Biochemist: The target is a DUF2486 family protein from Sphaerotilus, and the binder is a 68-residue minibinder.
Target sequence: MTVPPRAPPDDVPTLTEVVRPSDLAVSLAVPVVPIESSIDEERLALQILGDVQARADALLESGLRACLPLLLEQLVEGLIPALRAELSSGLADAVRQAVARELAQSRAP
Starting binder sequence: SNPDAALSEAEIYKRVQARALAKAEKIVGEIIKAVKDIVEEAKKNGGMSEEDVFKKILAKARKIIRRL

A model of the two together, with the target as the first chain:
Amino acid sequence: MTVPPRAPPDDVPTLTEVVRPSDLAVSLAVPVVPIESSIDEERLALQILGDVQARADALLESGLRACLPLLLEQLVEGLIPALRAELSSGLADAVRQAVARELAQSRAP
Amino acid sequence: SNPDAALSEAEIYKRVQARALAKAEKIVGEIIKAVKDIVEEAKKNGGMSEEDVFKKILAKARKIIRRL
């Protein structure tokens, strides 16, 4: 059943390993509202968020450390993680909204 | 599992990334300015604890971040 120990899959007999989903026709069989668009949208948003978040975090940290003559070291070390968390939450919302807007515009027939 | 769906995806990626980066840079710059201002005010007043300064910075930063 499996020779490739390259990944630690954990879910065995899940045979189901994903070879497929073949195409759009498979989605027609699902009675649920089509979710394929949502999945692609979320994946795209997460990819963009990763890049933007890394850059924003770097800018935040370097900016706070450049203020070090004005701040106590202890204050800066506490501010970095706290502000990073707030910024991350705001960026995630903003990126998801932006992706959704762009996708809706490009799907409009 | 539709790798062909990348037709406009790459363009959307570039547009959203560029705008989000520009907004993030602006917002981070405003946070840094607010930090400087609050710390200088606290030095002049002399009565603020480090904890009060930290809380004031977070409150201001949260308002700034809402503009994302």

Structural biologist: Everything we say about structure or binding here is a computed prediction, taken from a model's own scoring of the interface; none of it has been measured.

Biochemist: Hypothetically, would Glu40Met/Ile65Ala make this binder worse at binding the target or better?

Structural biologist: Worse, by a wide margin, in the predictions. Ile65, on the binder's second helix, lies against the target's Glu86 and Leu87; Ala65 keeps only Glu86. On the first helix, Glu40 has a slight contact with the target's Leu70, and Met40 has no steady one. The likely reason is lost greasy surface at position 65, but the mutations came together, so neither can be blamed alone. The starting design remains the current lead.

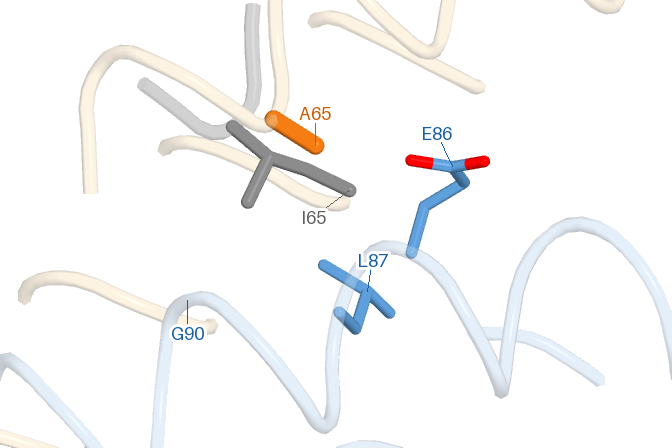
Close-up of Ile65Ala, with the old side chain in gray, the new one in orange and the target's Glu86, Leu87 and Gly90 in blue. Throughout, dashed lines are the polar contacts of just the one model drawn; some don't hold up in repeat predictions, and the text doesn't count them.

Biochemist: What happens to binding of the target when the binder carries Ile12Pro?

Structural biologist: Binding probably deteriorates. Ile12 sits on the first helix, against the target's Leu44, Glu102 and Leu103. Pro12 keeps only Glu102, and nearby Glu9 loses both its salt bridge with the target's Arg43 and its contact with Leu44. Proline fits poorly inside a helix, which may be why the damage reaches a neighbor. The lead is unchanged.

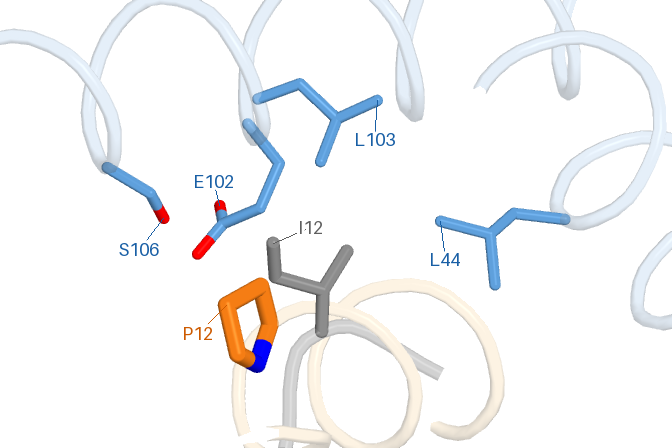
Close-up of Ile12Pro with the target's Leu44, Glu102, Leu103 and Ser106.

Biochemist: What's the effect of Val35Asp on predicted binding to the target?

Structural biologist: Negative. Val35, on the first helix, rests on the target's Leu64. Asp35 makes only a faint contact there and with Leu83. An acid carries a charge that leucines cannot satisfy, which plausibly explains the drop. Position 35 stays valine.

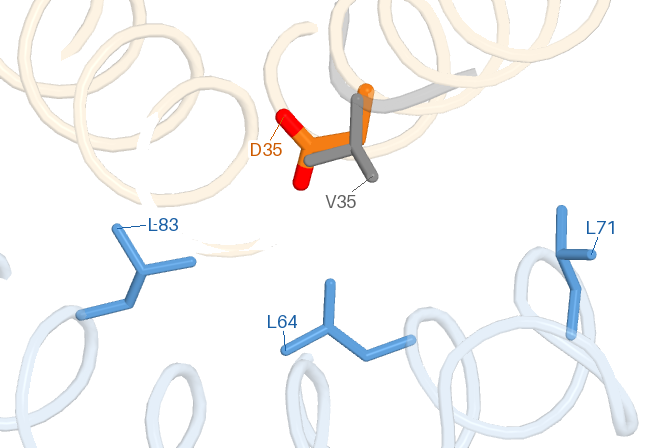
Close-up of Val35Asp with the target's Leu64, Leu71 and Leu83.

Biochemist: If we make Lys36Val/Leu58Phe, do we lose predicted affinity?

Structural biologist: Yes, the predicted affinity falls. On the first helix, Lys36 lies along the target's Cys67 and Leu70, and Val36 keeps only Leu70. On the second helix, Phe58 holds the contacts Leu58 had with Ala82 and Leu83 and adds Glu86. So the larger aromatic ring gains contact, yet the mutant still loses. Val35 also drops its contact with Leu64, which may contribute. The pair can't be separated, and neither mutation is kept.

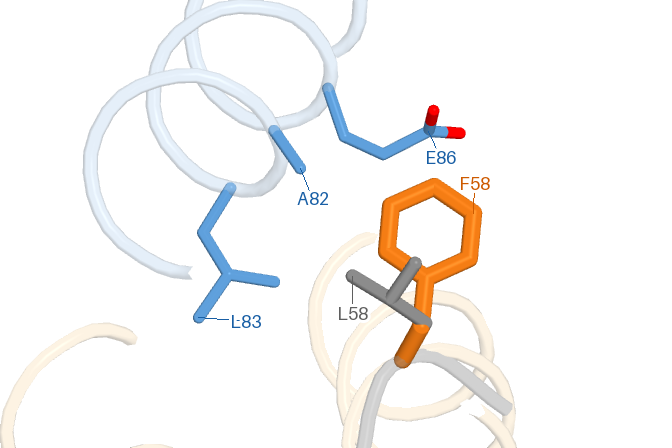
Close-up of Leu58Phe with the target's Ala82, Leu83 and Glu86.

Biochemist: Rate Gln17Leu/Glu50Lys as a modification to the binder's predicted binding.

Structural biologist: Harmful, most likely. Gln17, on the first helix, hydrogen-bonds to the target's Asp51; Leu17 gives that up and rests on Ile48 instead. Glu50, on the second helix, touches Leu72 and Leu75, and its side chain hydrogen-bonds to the backbone of Leu75. With Lys50 that bond is gone and the contacts are slight. Losing two polar links probably hurts, though the share of each is unknown. Both positions revert.

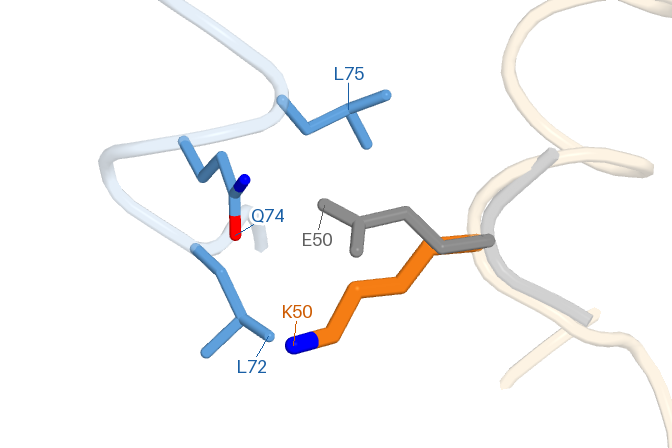
Close-up of Glu50Lys with the target's Leu72, Gln74 and Leu75.

Biochemist: I would like to know how the Glu50Gln variant compares with the current lead in its predicted affinity for the target.

Structural biologist: It is predicted to fall short of the lead. This isolates position 50. Gln50 has nearly the same size as glutamate and still touches the target's Leu72 and Leu75, but the hydrogen bond to Leu75's backbone disappears. Away from the site, the salt bridge between the binder's Glu25 and the target's Arg55 is lost too. The missing polar links are the likeliest cause. Glu50 stays.

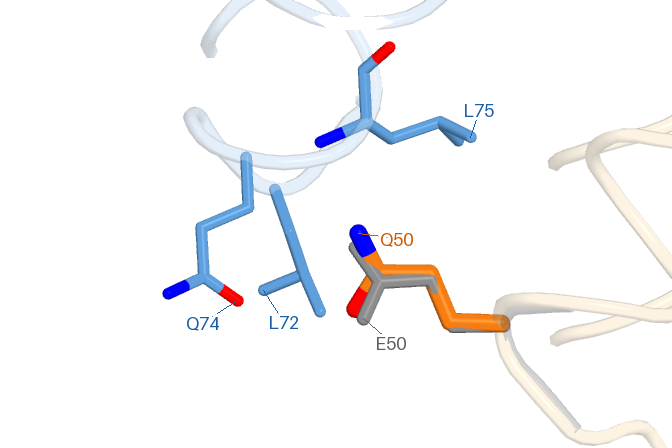
Close-up of Glu50Gln, with the old binder laid onto the new pose and the target's Leu72, Gln74 and Leu75 drawn.

Biochemist: Would Lys43Asn, hypothetically, make the binder worse at binding the target or better?

Structural biologist: Neither better nor worse, as far as the model can tell. Lys43, near the end of the first helix, lies against the target's Leu70, and the shorter Asn43 has no steady contact. That contact seems to be worth little, perhaps because a charged lysine gains little from a leucine. With no gain, the lead keeps Lys43.

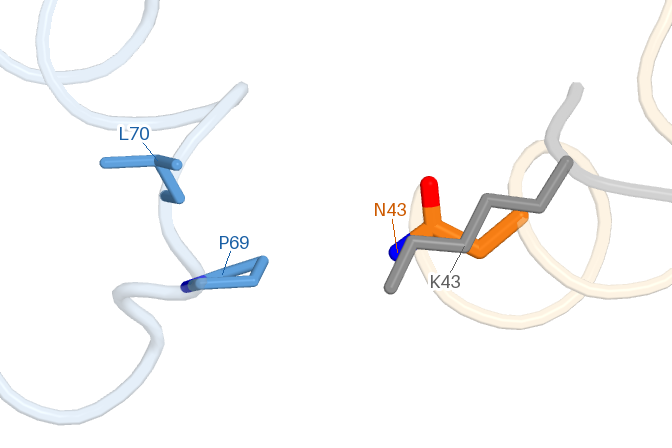
Close-up of Lys43Asn with the target's Pro69 and Leu70.

Biochemist: And what happens to binding when the binder carries Val39Ile?

Structural biologist: Binding probably deteriorates. Val39, on the first helix, touches the target's Leu70 and Leu71. Ile39 is only slightly larger, yet it holds neither steadily. Elsewhere, Ile12 loses Glu102, and Glu25 loses its salt bridge with Arg55. The extra bulk may not fit, shifting the binder slightly. Val39 remains in the lead.

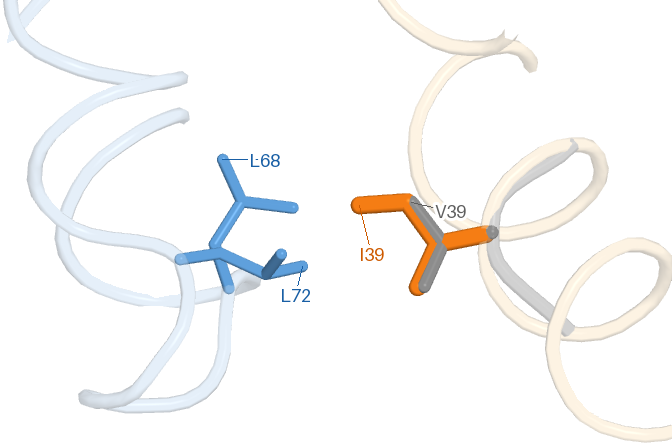
Close-up of Val39Ile, with the old binder laid onto the new pose and the target's Leu68 and Leu72 drawn.

Biochemist: Same position, another side chain: what's the effect of Val39Leu on predicted binding?

Structural biologist: Negative. This time Leu39 keeps both of valine's partners, the target's Leu70 and Leu71, so the contacts don't account for the drop. Size is again a reasonable suspect, since leucine is also bulkier than valine. The lead is still the starting design.

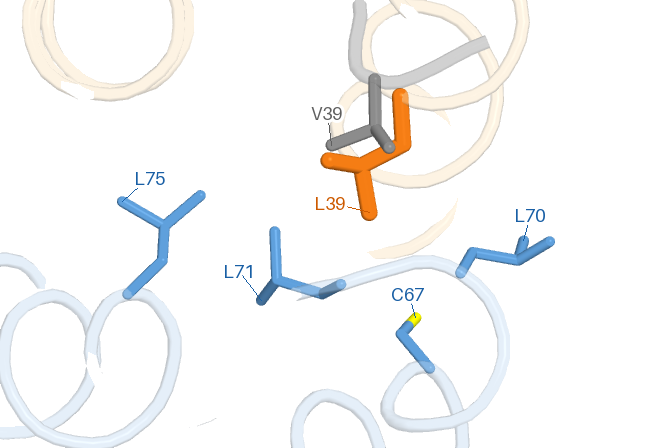
Close-up of Val39Leu with the target's Cys67, Leu70, Leu71 and Leu75.

Biochemist: If we make Arg19Glu/Val39Ala, do we lose predicted affinity?

Structural biologist: No, we are predicted to gain it. Arg19, on the first helix, has no steady partner; Glu19 forms a salt bridge with the target's Arg101, although it also sits near the like-charged Glu102. Ala39 is smaller than valine but still touches Leu70 and Leu71. Val35 now reaches Cys67, and Val53 reaches Leu75. The new pairing of opposite charges is a likely help, but neither mutation was tried alone. Both are carried forward in the new lead.

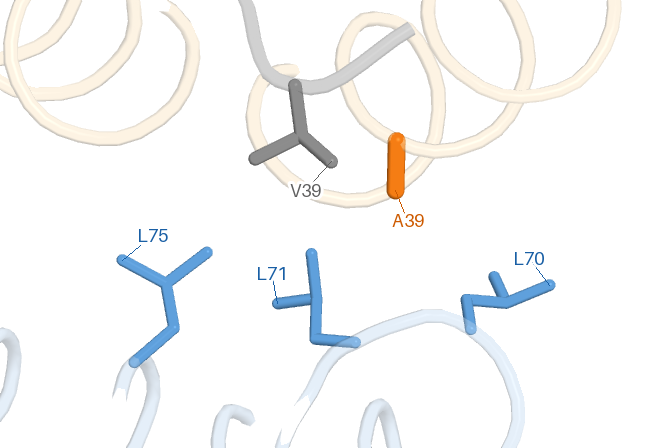
Close-up of Val39Ala with the target's Leu70, Leu71 and Leu75.

Biochemist: On top of that lead, rate Ala61Gly as a modification to the binder's predicted binding.

Structural biologist: Beneficial, most likely. That isn't obvious, because glycine usually makes a helix more flexible. Position 61, on the second helix, only grazes the target's Leu83 before and after. The one new contact is remote: Ala24, on the first helix, now meets Leu91. Perhaps the smaller residue lets the binder settle slightly differently, but the contacts don't establish it. Gly61 joins the lead.

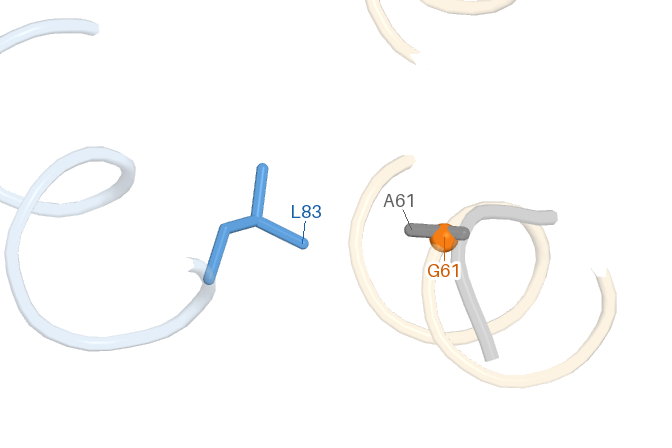
Close-up of Ala61Gly with the target's Leu83.

Biochemist: How does the Ala24Ser variant compare with the current lead in its predicted affinity for the target?

Structural biologist: It is predicted to match the lead closely. Ala24 touches the target's Leu91, and Ser24 does the same. Serine adds only a small hydroxyl group, which finds no listed polar partner on the target, so a flat result is reasonable. The lead keeps Ala24 for now.

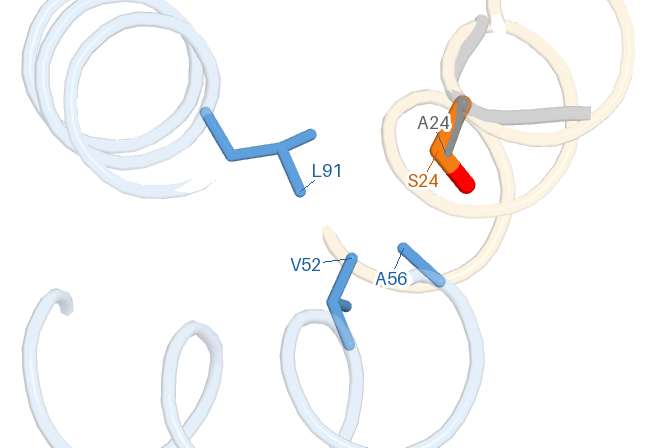
Close-up of Ala24Ser with the target's Val52, Ala56 and Leu91.

Biochemist: Hypothetically, would Ala6Ser/Ala24Ser make the predicted binding worse or better?

Structural biologist: Neither; the model ranks it about level. Position 6, near the start of the binder, has no steady contact with the target as alanine or as serine. Ser24 again keeps Leu91. Two small changes that leave the contacts alone would be expected to matter little. Neither is adopted.

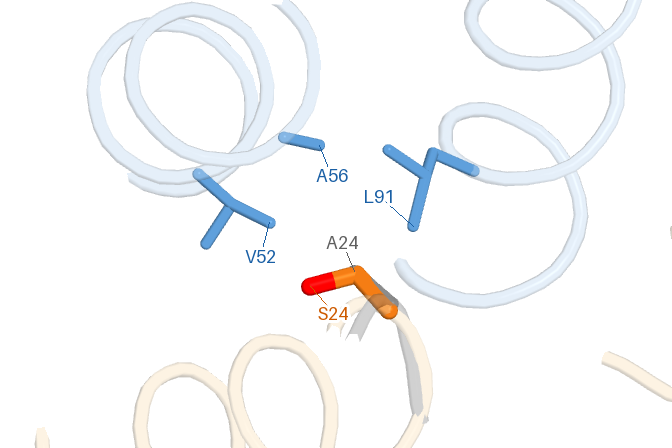
Close-up of Ala24Ser, from the mutant that also carries Ala6Ser, with the target's Val52, Ala56 and Leu91.

Biochemist: What happens to binding of the target when the binder carries Tyr13Phe/Leu68Gln?

Structural biologist: Binding probably deteriorates, and heavily. On the first helix, Phe13 keeps the ring's contacts with the target's Leu44, Gln47 and Ile48, but without tyrosine's hydroxyl it loses the hydrogen bond to Asp51. Leu68, in the binder's terminal loop, covers Gly90 and Leu91, while the polar Gln68 has no steady contact. Either loss could matter, and this mutant can't apportion them. The lead keeps Tyr13 and Leu68.

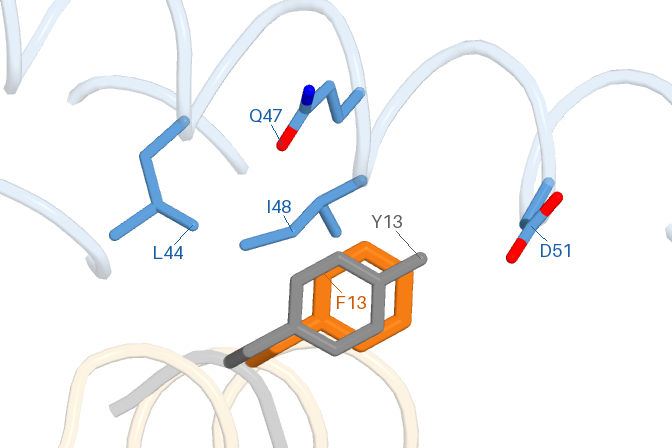
Close-up of Tyr13Phe with the target's Leu44, Gln47, Ile48 and Asp51.

Biochemist: What's the effect of Leu21Ala/Ala24Ser on predicted binding?

Structural biologist: Positive. Leu21, on the first helix, touches the target's Val52 and Arg55; Ala21 just grazes Val52. Ser24 still meets Leu91. Nearby, Gln17 exchanges its hydrogen bond to Asp51 for contact with Val52, and Glu40 gains Leu70. Since Ala24Ser alone was neutral, the gain probably comes mostly from Leu21Ala, perhaps because a smaller residue relieves crowding. Both mutations enter the new lead.

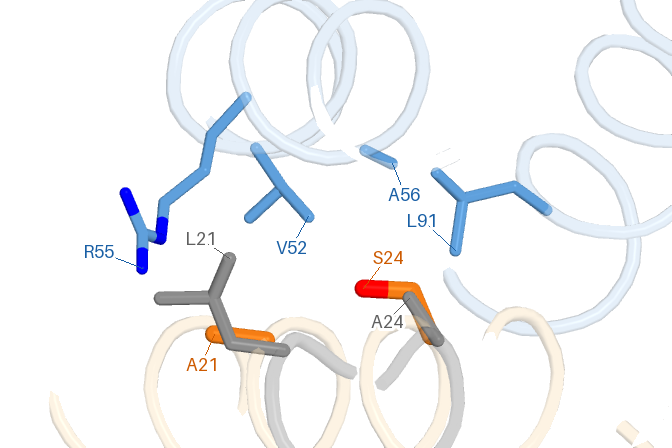
Close-up of Leu21Ala/Ala24Ser with the target's Val52, Arg55, Ala56 and Leu91.

Biochemist: With those in place, if we make Ile57Leu/Leu58Ile, do we lose predicted affinity?

Structural biologist: Yes, the predicted affinity falls. Both positions are on the second helix. Leu57 keeps isoleucine's contacts with the target's Leu71 and Leu79. Ile58 keeps Leu83 and picks up Leu79, but loses Ala82. A salt bridge from Glu25 to Arg55 appears without rescuing the mutant. The two residues are equally greasy, so side-chain shape is the likelier issue, with the blame unassigned. The lead stands.

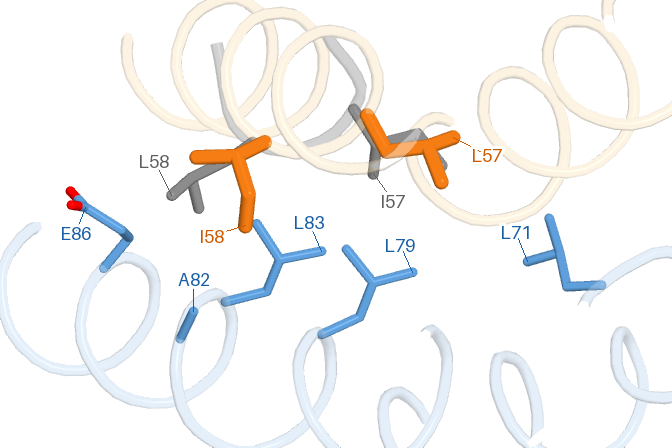
Close-up of Ile57Leu/Leu58Ile with the target's Leu71, Leu79, Ala82, Leu83 and Glu86.

Biochemist: Rate Val28Leu/Glu50Tyr as a modification to the binder's predicted binding.

Structural biologist: Strongly harmful, most likely. In the lead, Val28 on the first helix rests on the target's Leu59 and Leu60, and Glu50 on the second helix touches Leu72. For the mutant, the model can't settle on a trustworthy placement of either new side chain, so there are no contacts to reason from. Both replacements are larger, and crowding is possible, but that is only a guess. Neither is kept.

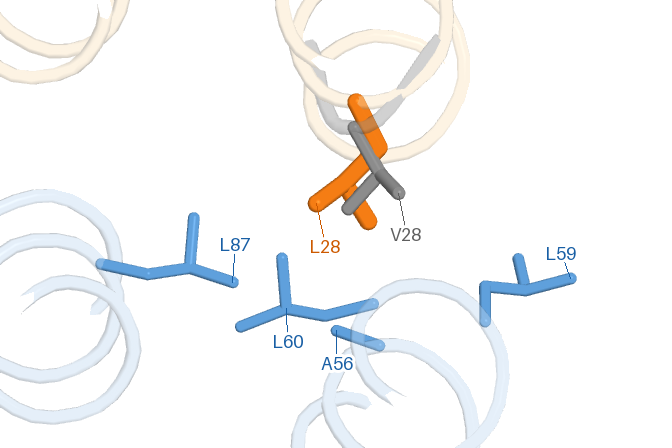
Close-up of Val28Leu with the target's Ala56, Leu59, Leu60 and Leu87.

Biochemist: Which design finishes as the overall best, and what does it carry?

Structural biologist: The one with Arg19Glu, Leu21Ala, Ala24Ser, Val39Ala and Ala61Gly. It is predicted to bind far better than the starting design.
Final binder sequence: SNPDAALSEAEIYKRVQAEAAAKSEKIVGEIIKAVKDIAEEAKKNGGMSEEDVFKKILAKGRKIIRRL

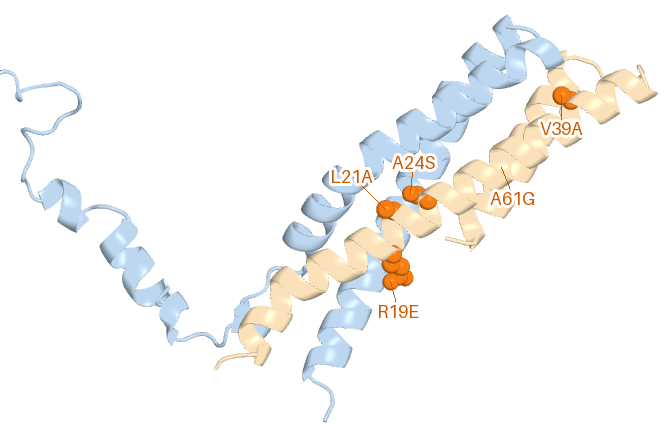
The whole final complex, with the target in pale blue, the binder in pale orange and the side chains that differ from the start (Glu19, Ala21, Ser24, Ala39 and Gly61) as orange spheres.

Biochemist: So what does this target want from a binder?

Structural biologist: The predictions favor two helices presenting greasy side chains to a leucine-rich surface. On the first, Ile12, Val16, Val28, Ile32 and Val35 do much of this; on the second, Val53, Phe54, Ile57, Leu58 and Ile65, followed by Leu68 in the loop. A charge at 35 or a proline at 12 is best avoided.

Bigger isn't better, though. Position 39 disfavors isoleucine and leucine and accepts alanine, at least alongside Glu19. Position 21 also appears to favor alanine, and glycine suits 61. Swapping the shapes at 57 and 58 together is disfavored.

Around the greasy surface, charges should oppose the target's: Glu9 toward Arg43, Glu19 toward Arg101, Arg15 toward Glu102 and Arg62 toward Glu86. Tyr13 is worth keeping for its ring contacts and its hydrogen bond to Asp51, though its mutation was tested only together with the one at Leu68. Glu50 also looks worth keeping: glutamine alone is worse there, and lysine and tyrosine appear only in losing pairs. Its hydrogen bond to Leu75 is absent from the final model, however, so that bond can't be the whole explanation. Positions 24 and 43 tolerate change, which makes them poor places to look for large gains.